The target here is a transcriptional regulator of the ArsR family from Actinomycetota, and the sequence shown may be one domain of it. Proteins of this family are typically DNA-binding repressors, many of which respond to metal ions. The binder is an 80-residue minibinder. Every structure and every outcome I describe was computed by a model, and none of it was measured at the bench.

The target sequence: MSDLDPLIHPPARLRLMTMLSAVSEAEFATLRDRLDVSDSVLSKHIATLVGAGYVKSRKGVRVGRRTTWVALTPPGSRALARHVAALRELIADVDAPRQTTPADG

The starting binder: MSKKEKLSKEQYELFLELLLVLSELAKEAGFKKELKGIKKAYEKAKKGKMTKAEAKKHMKKYAKQLDKLIEKVDKKKEEQ

Folding the sequences together gives this model.
């Protein structure tokens, strides 16, 4: 899948970035519960996306507990949009006669 | 070209990815009926019961819904 972003392609990270695209920021616990993954798995995904510049996080304290807030960056938003567009193009090709479908370019 | 042709493994995985995106956007947009239909399509596809013809029908439907969902979510973010 030459046009798919390998950082976004894994299902958990795709879901994570899509959830973040719909809000200004989200709490770690909310993301974890919706993804149905462990703290460590989610932390690893967030760290990967932060390292790529797709996501940012900030730490805070609420009711005496540490809270992490996560948000999509503008570069992350653009990367997700390109990934979704590439998905649509590749899936549209499933019905193409041969090779007359547009490629991402 | 054959309408009975089954999806390849790679095509299958791509379709599942699209359904995951649609499901998350539908949740955020509050589109409960669409979300229910998307989840049903996801479960059927995950079980390997979806034909190429059926997937094509869903892709055309969801391509239109994807644009609407993105637009709705973007407007919601701008209002905040």
């Amino acid at each position: 899948m030459s046009d798919l972003d390998p950082l976004i392609h894994p299902p958990a990270r795709l879901r994570l970035m899509t959830m973040l695209s719909a809000v200004s920021e989200a709490e770690f616990a909310t993301l974890r519960d919706r993804l149905d993954v462990s703290d460590s798995v989610l932390s690893k995904h967030i760290a990967t996306l932060v390292g790529a510049g797709y996501v940012k996080s900030r730490k805070g304290v609420r009711v005496g507990r540490r809270t992490t807030w996560v948000a999509l960056t503008p570069p992350g938003s653009r990367a997700l949009a390109r990934h979704v567009a590439a998905l649509r193009e590749l899936i549209a090709d499933v019905d193409a006669p041969r090779q007359t479908t547009p490629a991402d370019g | 070209m054959s309408k009975k042709e089954k999806l390849s493994k790679e095509q299958y995985e791509l379709f599942l990815e699209l359904l995951l995106v649609l499901s998350e956007l539908a949740k955020e947009a509050g589109f409960k009926k669409e979300l229910k239909g998307i989840k049903k399509a996801y479960e059927k596809a995950k079980k390997g019961k979806m034909t190429k013809a059926e997937a094509k029908k869903h892709m055309k439907k969801y391509a239109k819904q994807l644009d609407k969902l993105i637009e709705k979510v973007d407007k919601k973010k701008e209002e905040q």

The starting design met the target through its first and third helices. On helix 1, L14, L18, V21 and L25 formed a greasy stripe against the target's L4, L14, V84, L87, L90, I91 and T18, while L20 sat against P11 and R15. Charged residues worked around that stripe. The binder's E17 hydrogen-bonded to the target's H9 and H83, E24 formed salt bridges with R15 and R34, and E28 formed another with R34. K27 was less comfortable, a positive charge close to the target's R15. On helix 3, K56 paired with the target's D95, M59 rested on I91 and V94, L66 and D67 both met R88, V73 touched A22, and K77 hydrogen-bonded to the backbone of S21. At the start of the chain, M1 lay against R98. That was the first template, and each variant was compared with the best design so far.

The first variant carried E28Y, on helix 1. Its predicted affinity was essentially unchanged, so the template stayed as it was. E28 had touched the target's A22 and formed a salt bridge with R34. Y28 gave up that charge pairing but kept A22, and its side chain hydrogen-bonded to the A22 backbone. Tyrosine is both aromatic and polar, so the new contacts may have made up for the lost charge.

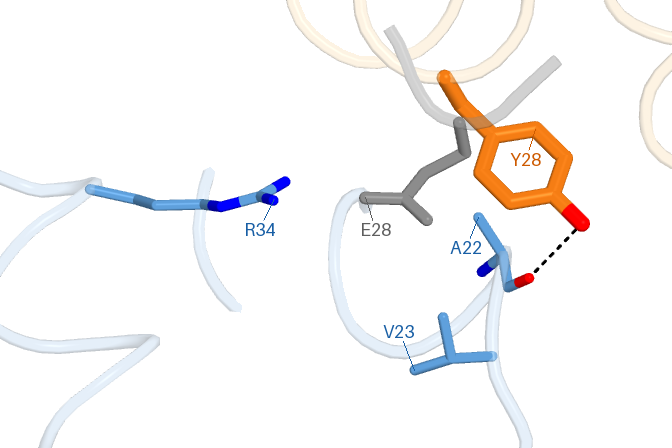
E28Y in close-up, with the old side chain in gray, the new one in orange, and the target's A22, V23 and R34 in blue. Throughout, dashed lines are the polar contacts of just the one model drawn; some don't hold up in repeat predictions, and the text doesn't count them.

At the same position, the next variant had E28P. It was expected to be a weaker binder, and the template was kept. The salt bridge to the target's R34 disappeared, and P28 made only slight contact with A22 and R34. Proline is small and uncharged, so it probably had little to offer the arginine in return.

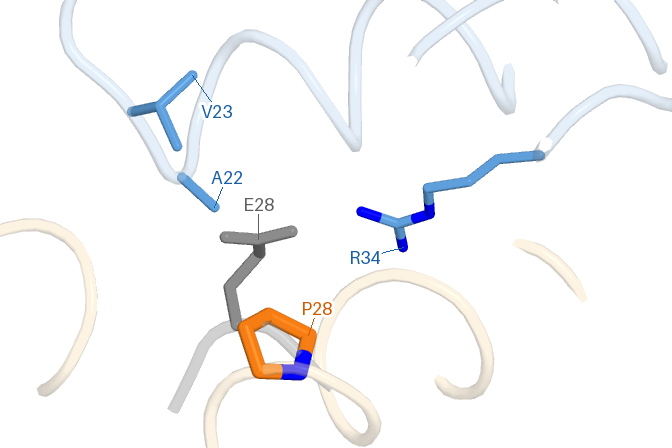
E28P in close-up, with the target's A22, V23 and R34.

On helix 3, the substitution was A63N. This variant was predicted to improve binding, and it became the new template. A63 had made only glancing contact with the target's R88. N63 lay against that arginine and hydrogen-bonded to it through its side chain, and the binder's backbone at 63 hydrogen-bonded to it too. Nearby, the binder's F15 now touched I91 and M59 touched R88. A polar side chain plausibly suits an arginine better than alanine's bare methyl group.

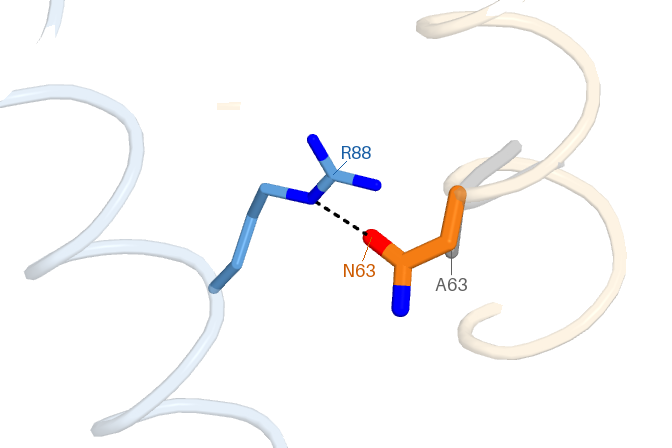
A63N in close-up, with the target's R88.

Back on helix 1, L18K put a lysine where a leucine had been. The variant ranked far lower in the predictions, and the template did not change. L18 had rested on the target's I91, within the greasy stripe. With K18 the model gave no pose it could trust, so there were no new contacts to read. The likely problem is a positive charge placed among hydrophobic side chains.

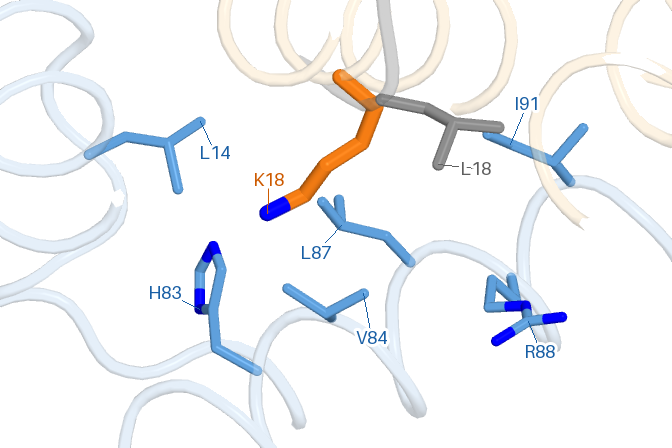
L18K in close-up, the variant laid onto the earlier design's pose, with the target's L14, H83, V84, L87, R88 and I91.

Two substitutions came together next, M1I + D67E. The pair was predicted to impair binding and was not carried forward. Residue 1 had no steady contact with the target before or after. E67 kept the salt bridge that D67 had made with the target's R88 and also lay against it, but F15 lost its contact with I91 and M59 its contact with R88. Glutamate is one carbon longer than aspartate, which may have disturbed this crowded corner, though the pair doesn't show which substitution was responsible.

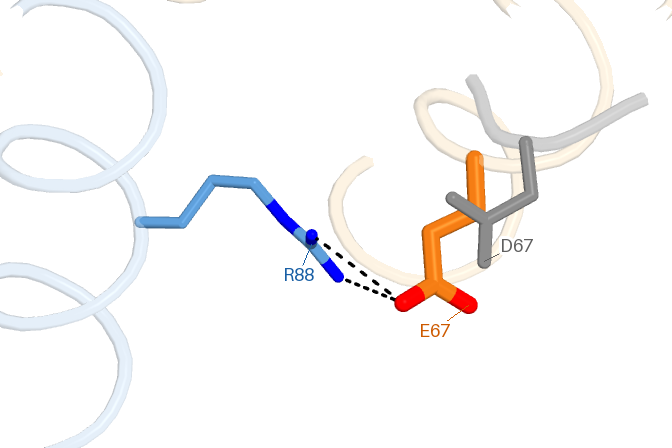
D67E in close-up, with the target's R88.

Near the end of helix 3, K77E exchanged a positive charge for a negative one. Predicted affinity decreased, and the template stood. K77 had hydrogen-bonded through its side chain to the backbone of the target's S21 and had lain against A22 and V23. E77 had no steady contact at all, and the binder's K56 also lost its touch on D95. The reversed charge on a shorter side chain seems a poor match for this spot.

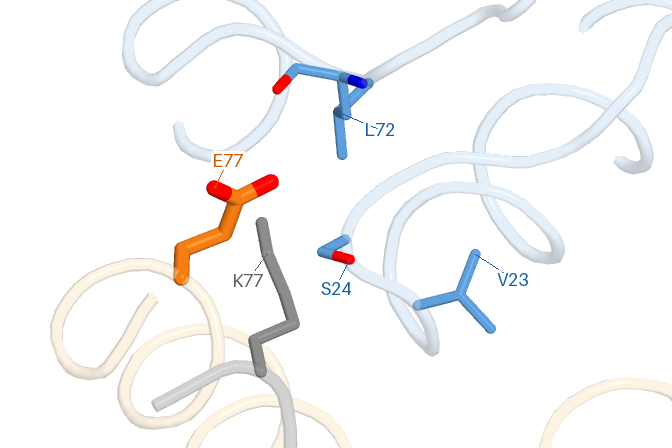
K77E in close-up, the old binder laid onto the new pose, with the target's V23, S24 and L72.

K56I followed, also on helix 3. The predictions put this variant level with the template, which was retained. K56 had rested on the target's D95, whereas I56 scarcely reached it. F15 and M59 also lost their contacts with I91 and R88. Isoleucine can't pair with an aspartate, so the even result suggests that the lysine had been contributing little here.

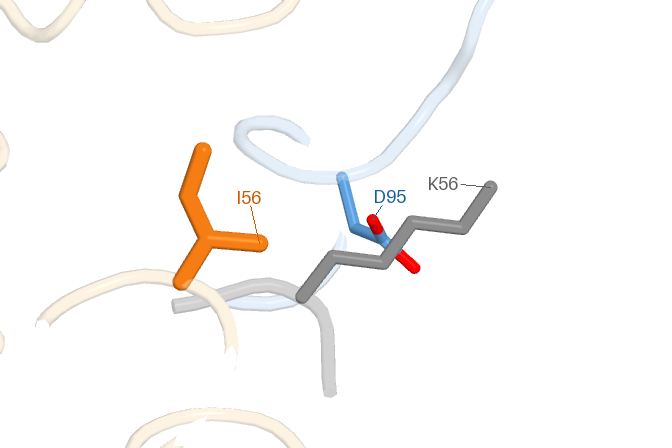
K56I in close-up, with the target's D95.

The next variant changed the asparagine gained earlier, with N63D. It ranked about equal to the template in the predictions, and N63 was kept. The hydrogen bonds from N63 to the target's R88 gave way to a salt bridge from D63, while M59 lost its contact with the same arginine. Both side chains are polar and of similar size, and a negative charge is a natural partner for arginine, so one kind of contact may simply have replaced the other.

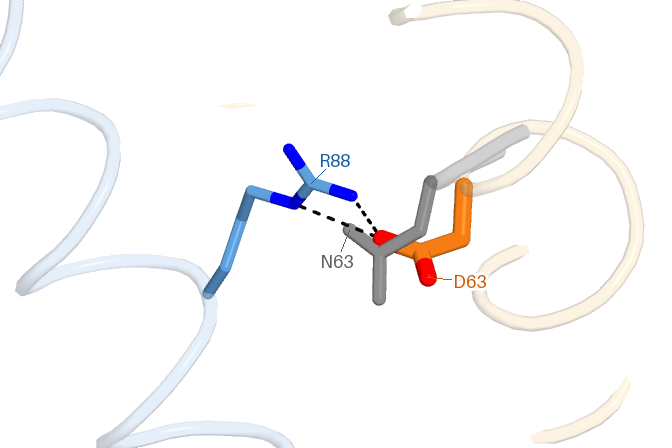
N63D in close-up, with the target's R88.

Position 18 came up once more, this time with L18N. The variant was expected to be a much weaker binder, and the template was unchanged. L18's contact was with the target's I91, and N18, like K18, left the model without a trustworthy pose. Asparagine carries no charge, so polarity alone may be enough to spoil this hydrophobic site.

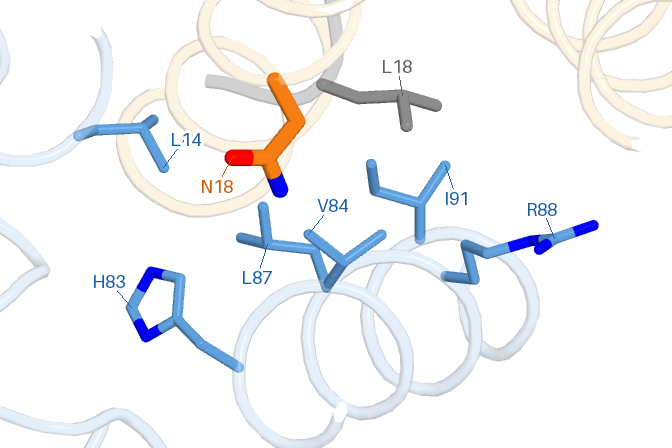
L18N in close-up, the variant laid onto the earlier design's pose, with the target's L14, H83, V84, L87, R88 and I91.

At the start of the chain, M1V + S2D were made together. Predicted affinity held steady, and neither substitution was carried forward. None of the four side chains, old or new, had a steady contact with the target. That fits the flat result, since there was little at the interface to gain or lose.

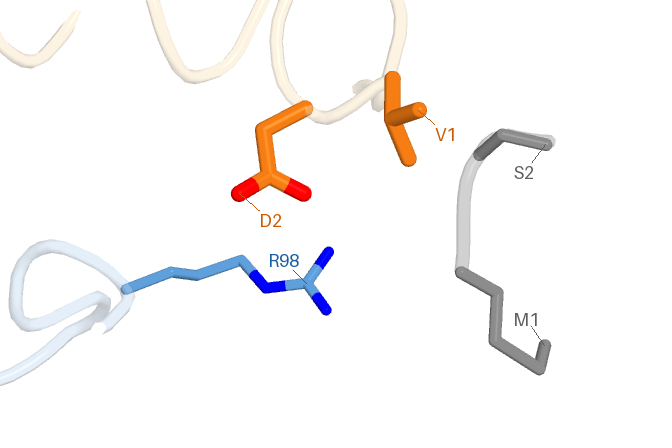
S2D and M1V in close-up, the old binder laid onto the new pose, with the target's R98.

Another pair, K56N + M59I, fell on helix 3. This variant was predicted to bind about as well as the template, which stayed in place. N56 moved from the target's D95 to V94. I59 kept its contact with I91 but not the one with R88, and F15 lost its touch on I91. Isoleucine is hydrophobic like methionine, which may be why the I91 contact survived.

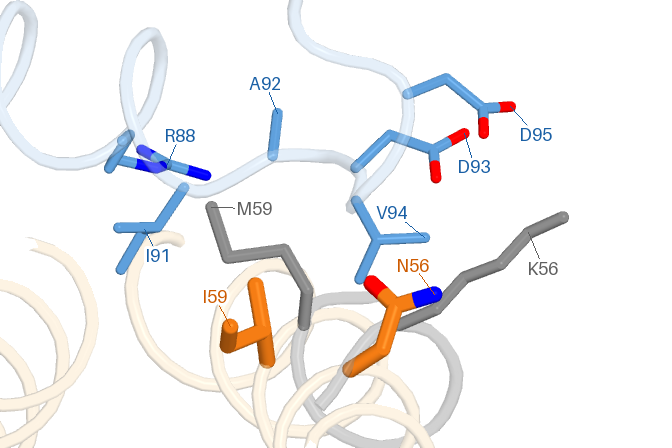
M59I and K56N in close-up, with the target's R88, I91, A92, D93, V94 and D95.

On helix 1, E13D + E17S were introduced together. The variant ranked higher in the predictions and became the template. E13 had made no steady contact, while D13 hydrogen-bonded to the target's H9. E17 had hydrogen-bonded to H9 and H83 and rested on H9, L14 and L87, but S17 kept only L87. The binder's L14 also lost its contacts with L4 and L87. The list of contacts therefore became shorter while the prediction improved, and the contacts don't explain why. Nor does the pair show which substitution helped.

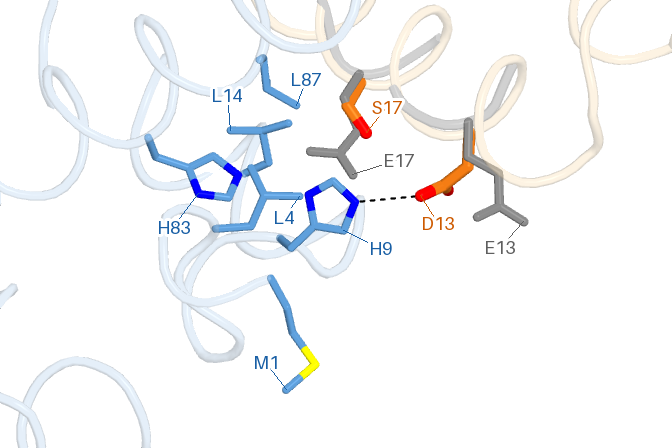
E17S and E13D in close-up, with the target's M1, L4, H9, L14, H83 and L87.

M59I was then made on its own in this new template. No real change in predicted affinity followed, and M59 remained. M59 had rested on the target's I91, and I59 did the same while also reaching V94. Both are hydrophobic side chains of moderate size, which would fit their apparent interchangeability here.

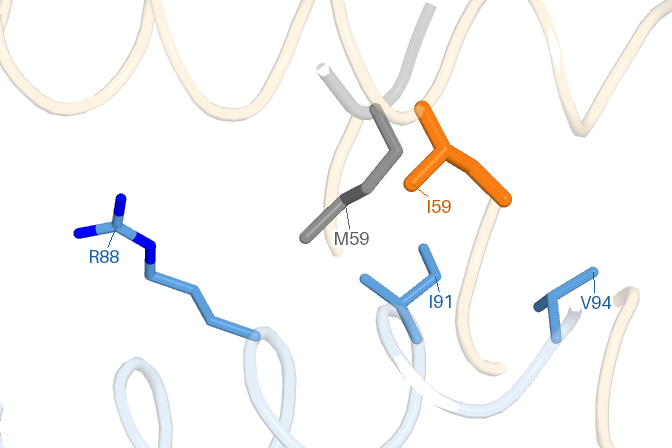
M59I in close-up, with the target's R88, I91 and V94.

K56R kept the positive charge at position 56. The variant came out on a par with the template by prediction, and K56 stayed. Both residues lay against the target's D95, and R56 formed a salt bridge with it as well. That extra pairing brought no predicted benefit, perhaps because it added little to what lysine already offered.

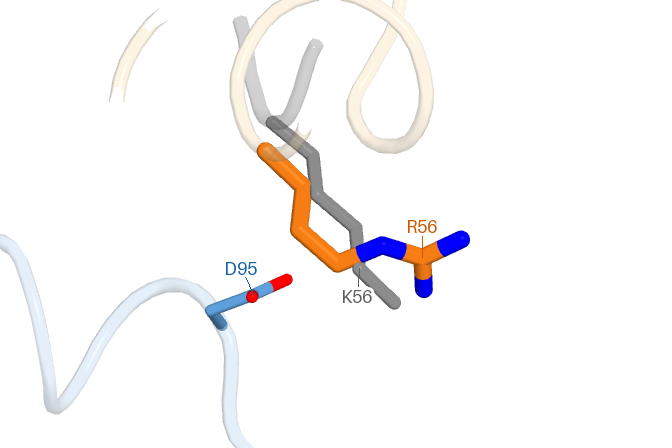
K56R in close-up, with the target's D95.

The next variant had a single substitution at the first residue, M1S. It was expected to be a stronger binder, and it replaced the template. Neither M1 nor S1 had a steady contact with the target, so the contacts don't account for the gain.

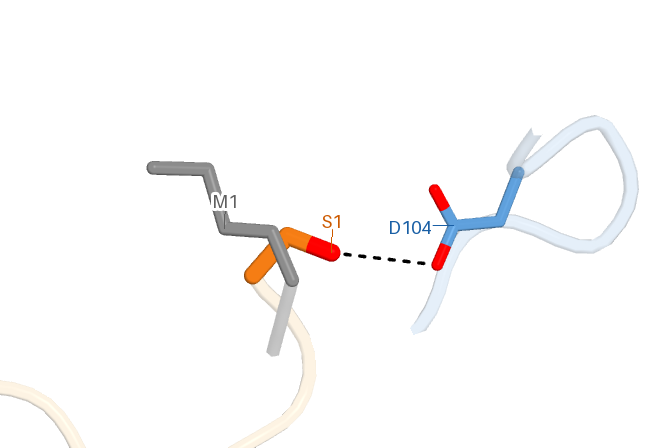
M1S in close-up, with the target's D104.

K6L + E28F were made together, one in the loop before helix 1 and the other on the helix. The variant ranked lower in the predictions, and the template was kept. Position 6 had no steady contact with either residue. E28 had touched the target's A22 and held its salt bridge with R34. F28 lay against A22 and V23 but had lost the charge pairing, and M59 lost its contact with R88. Phenylalanine is aromatic like tyrosine but has no polar group, which may matter here, although K6L can't be excluded as a cause.

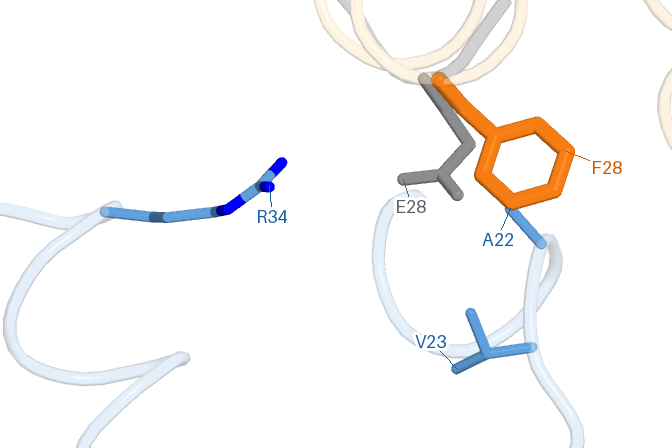
E28F in close-up, with the target's A22, V23 and R34.

K6L appeared alongside a different partner in K6L + M59I. Predicted affinity barely moved, and the template stood. L6, like K6, had no steady contact. I59 stayed on the target's I91 but lost R88, while the binder's Q11 gained a side-chain hydrogen bond to the backbone of V94. The small loss and small gain may have balanced out.

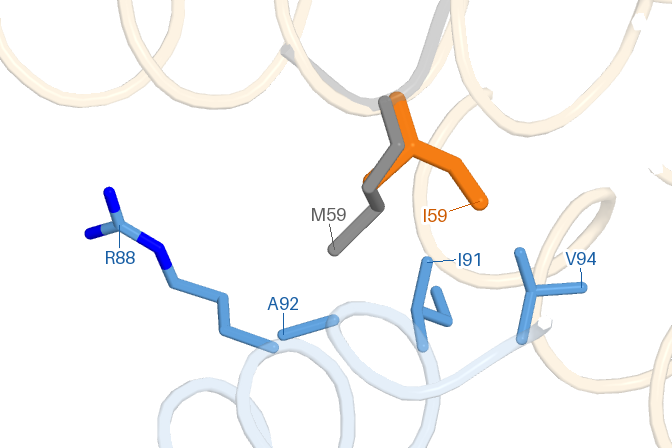
M59I in close-up, with the target's R88, I91, A92 and V94.

That was the last variant, and the best design overall was the M1S template. It differed from the starting design by M1S, E13D, E17S and A63N, and it was predicted to be a far stronger binder than the start.

The final binder: SSKKEKLSKEQYDLFLSLLLVLSELAKEAGFKKELKGIKKAYEKAKKGKMTKAEAKKHMKKYNKQLDKLIEKVDKKKEEQ

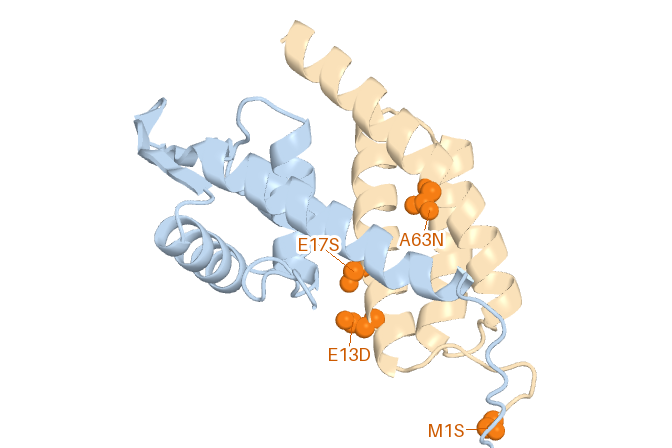
The whole final complex, with the target in pale blue, the binder in pale orange, and the side chains that differ from the start as orange spheres.

So what does this target want from a binder? The predictions favor a hydrophobic stripe on helix 1, facing the target's L14, V84, L87, L90 and I91. L18 is its best-tested member: both lysine and asparagine there were predicted to be severely damaging, so polar side chains are best avoided. L14, V21 and L25 belong to the same stripe, but they were never changed, so their importance is inferred from contacts alone.

The target's R88 favors polar or negatively charged partners. At position 63, asparagine was predicted to be better than alanine, and aspartate did about as well as asparagine. D67 adds a salt bridge to the same arginine. Glutamate there came out worse, but only in company with M1I, so that warning is tentative.

Around the target's A22 and R34, position 28 favors glutamate or tyrosine and disfavors proline. Phenylalanine also looks doubtful, though it was tested only together with K6L. Position 77 favors lysine, which reaches the backbone of S21, over glutamate. E24 bridges R15 and R34 and seems worth keeping, though it was never tested.

Some positions leave more freedom. Position 56 accepted isoleucine and arginine, and asparagine alongside M59I, with little predicted change. Position 59 took methionine or isoleucine equally well. The combination of D13 and S17 is favored as a pair, with the credit unassigned, and serine at position 1 is favored for reasons the contacts don't reveal.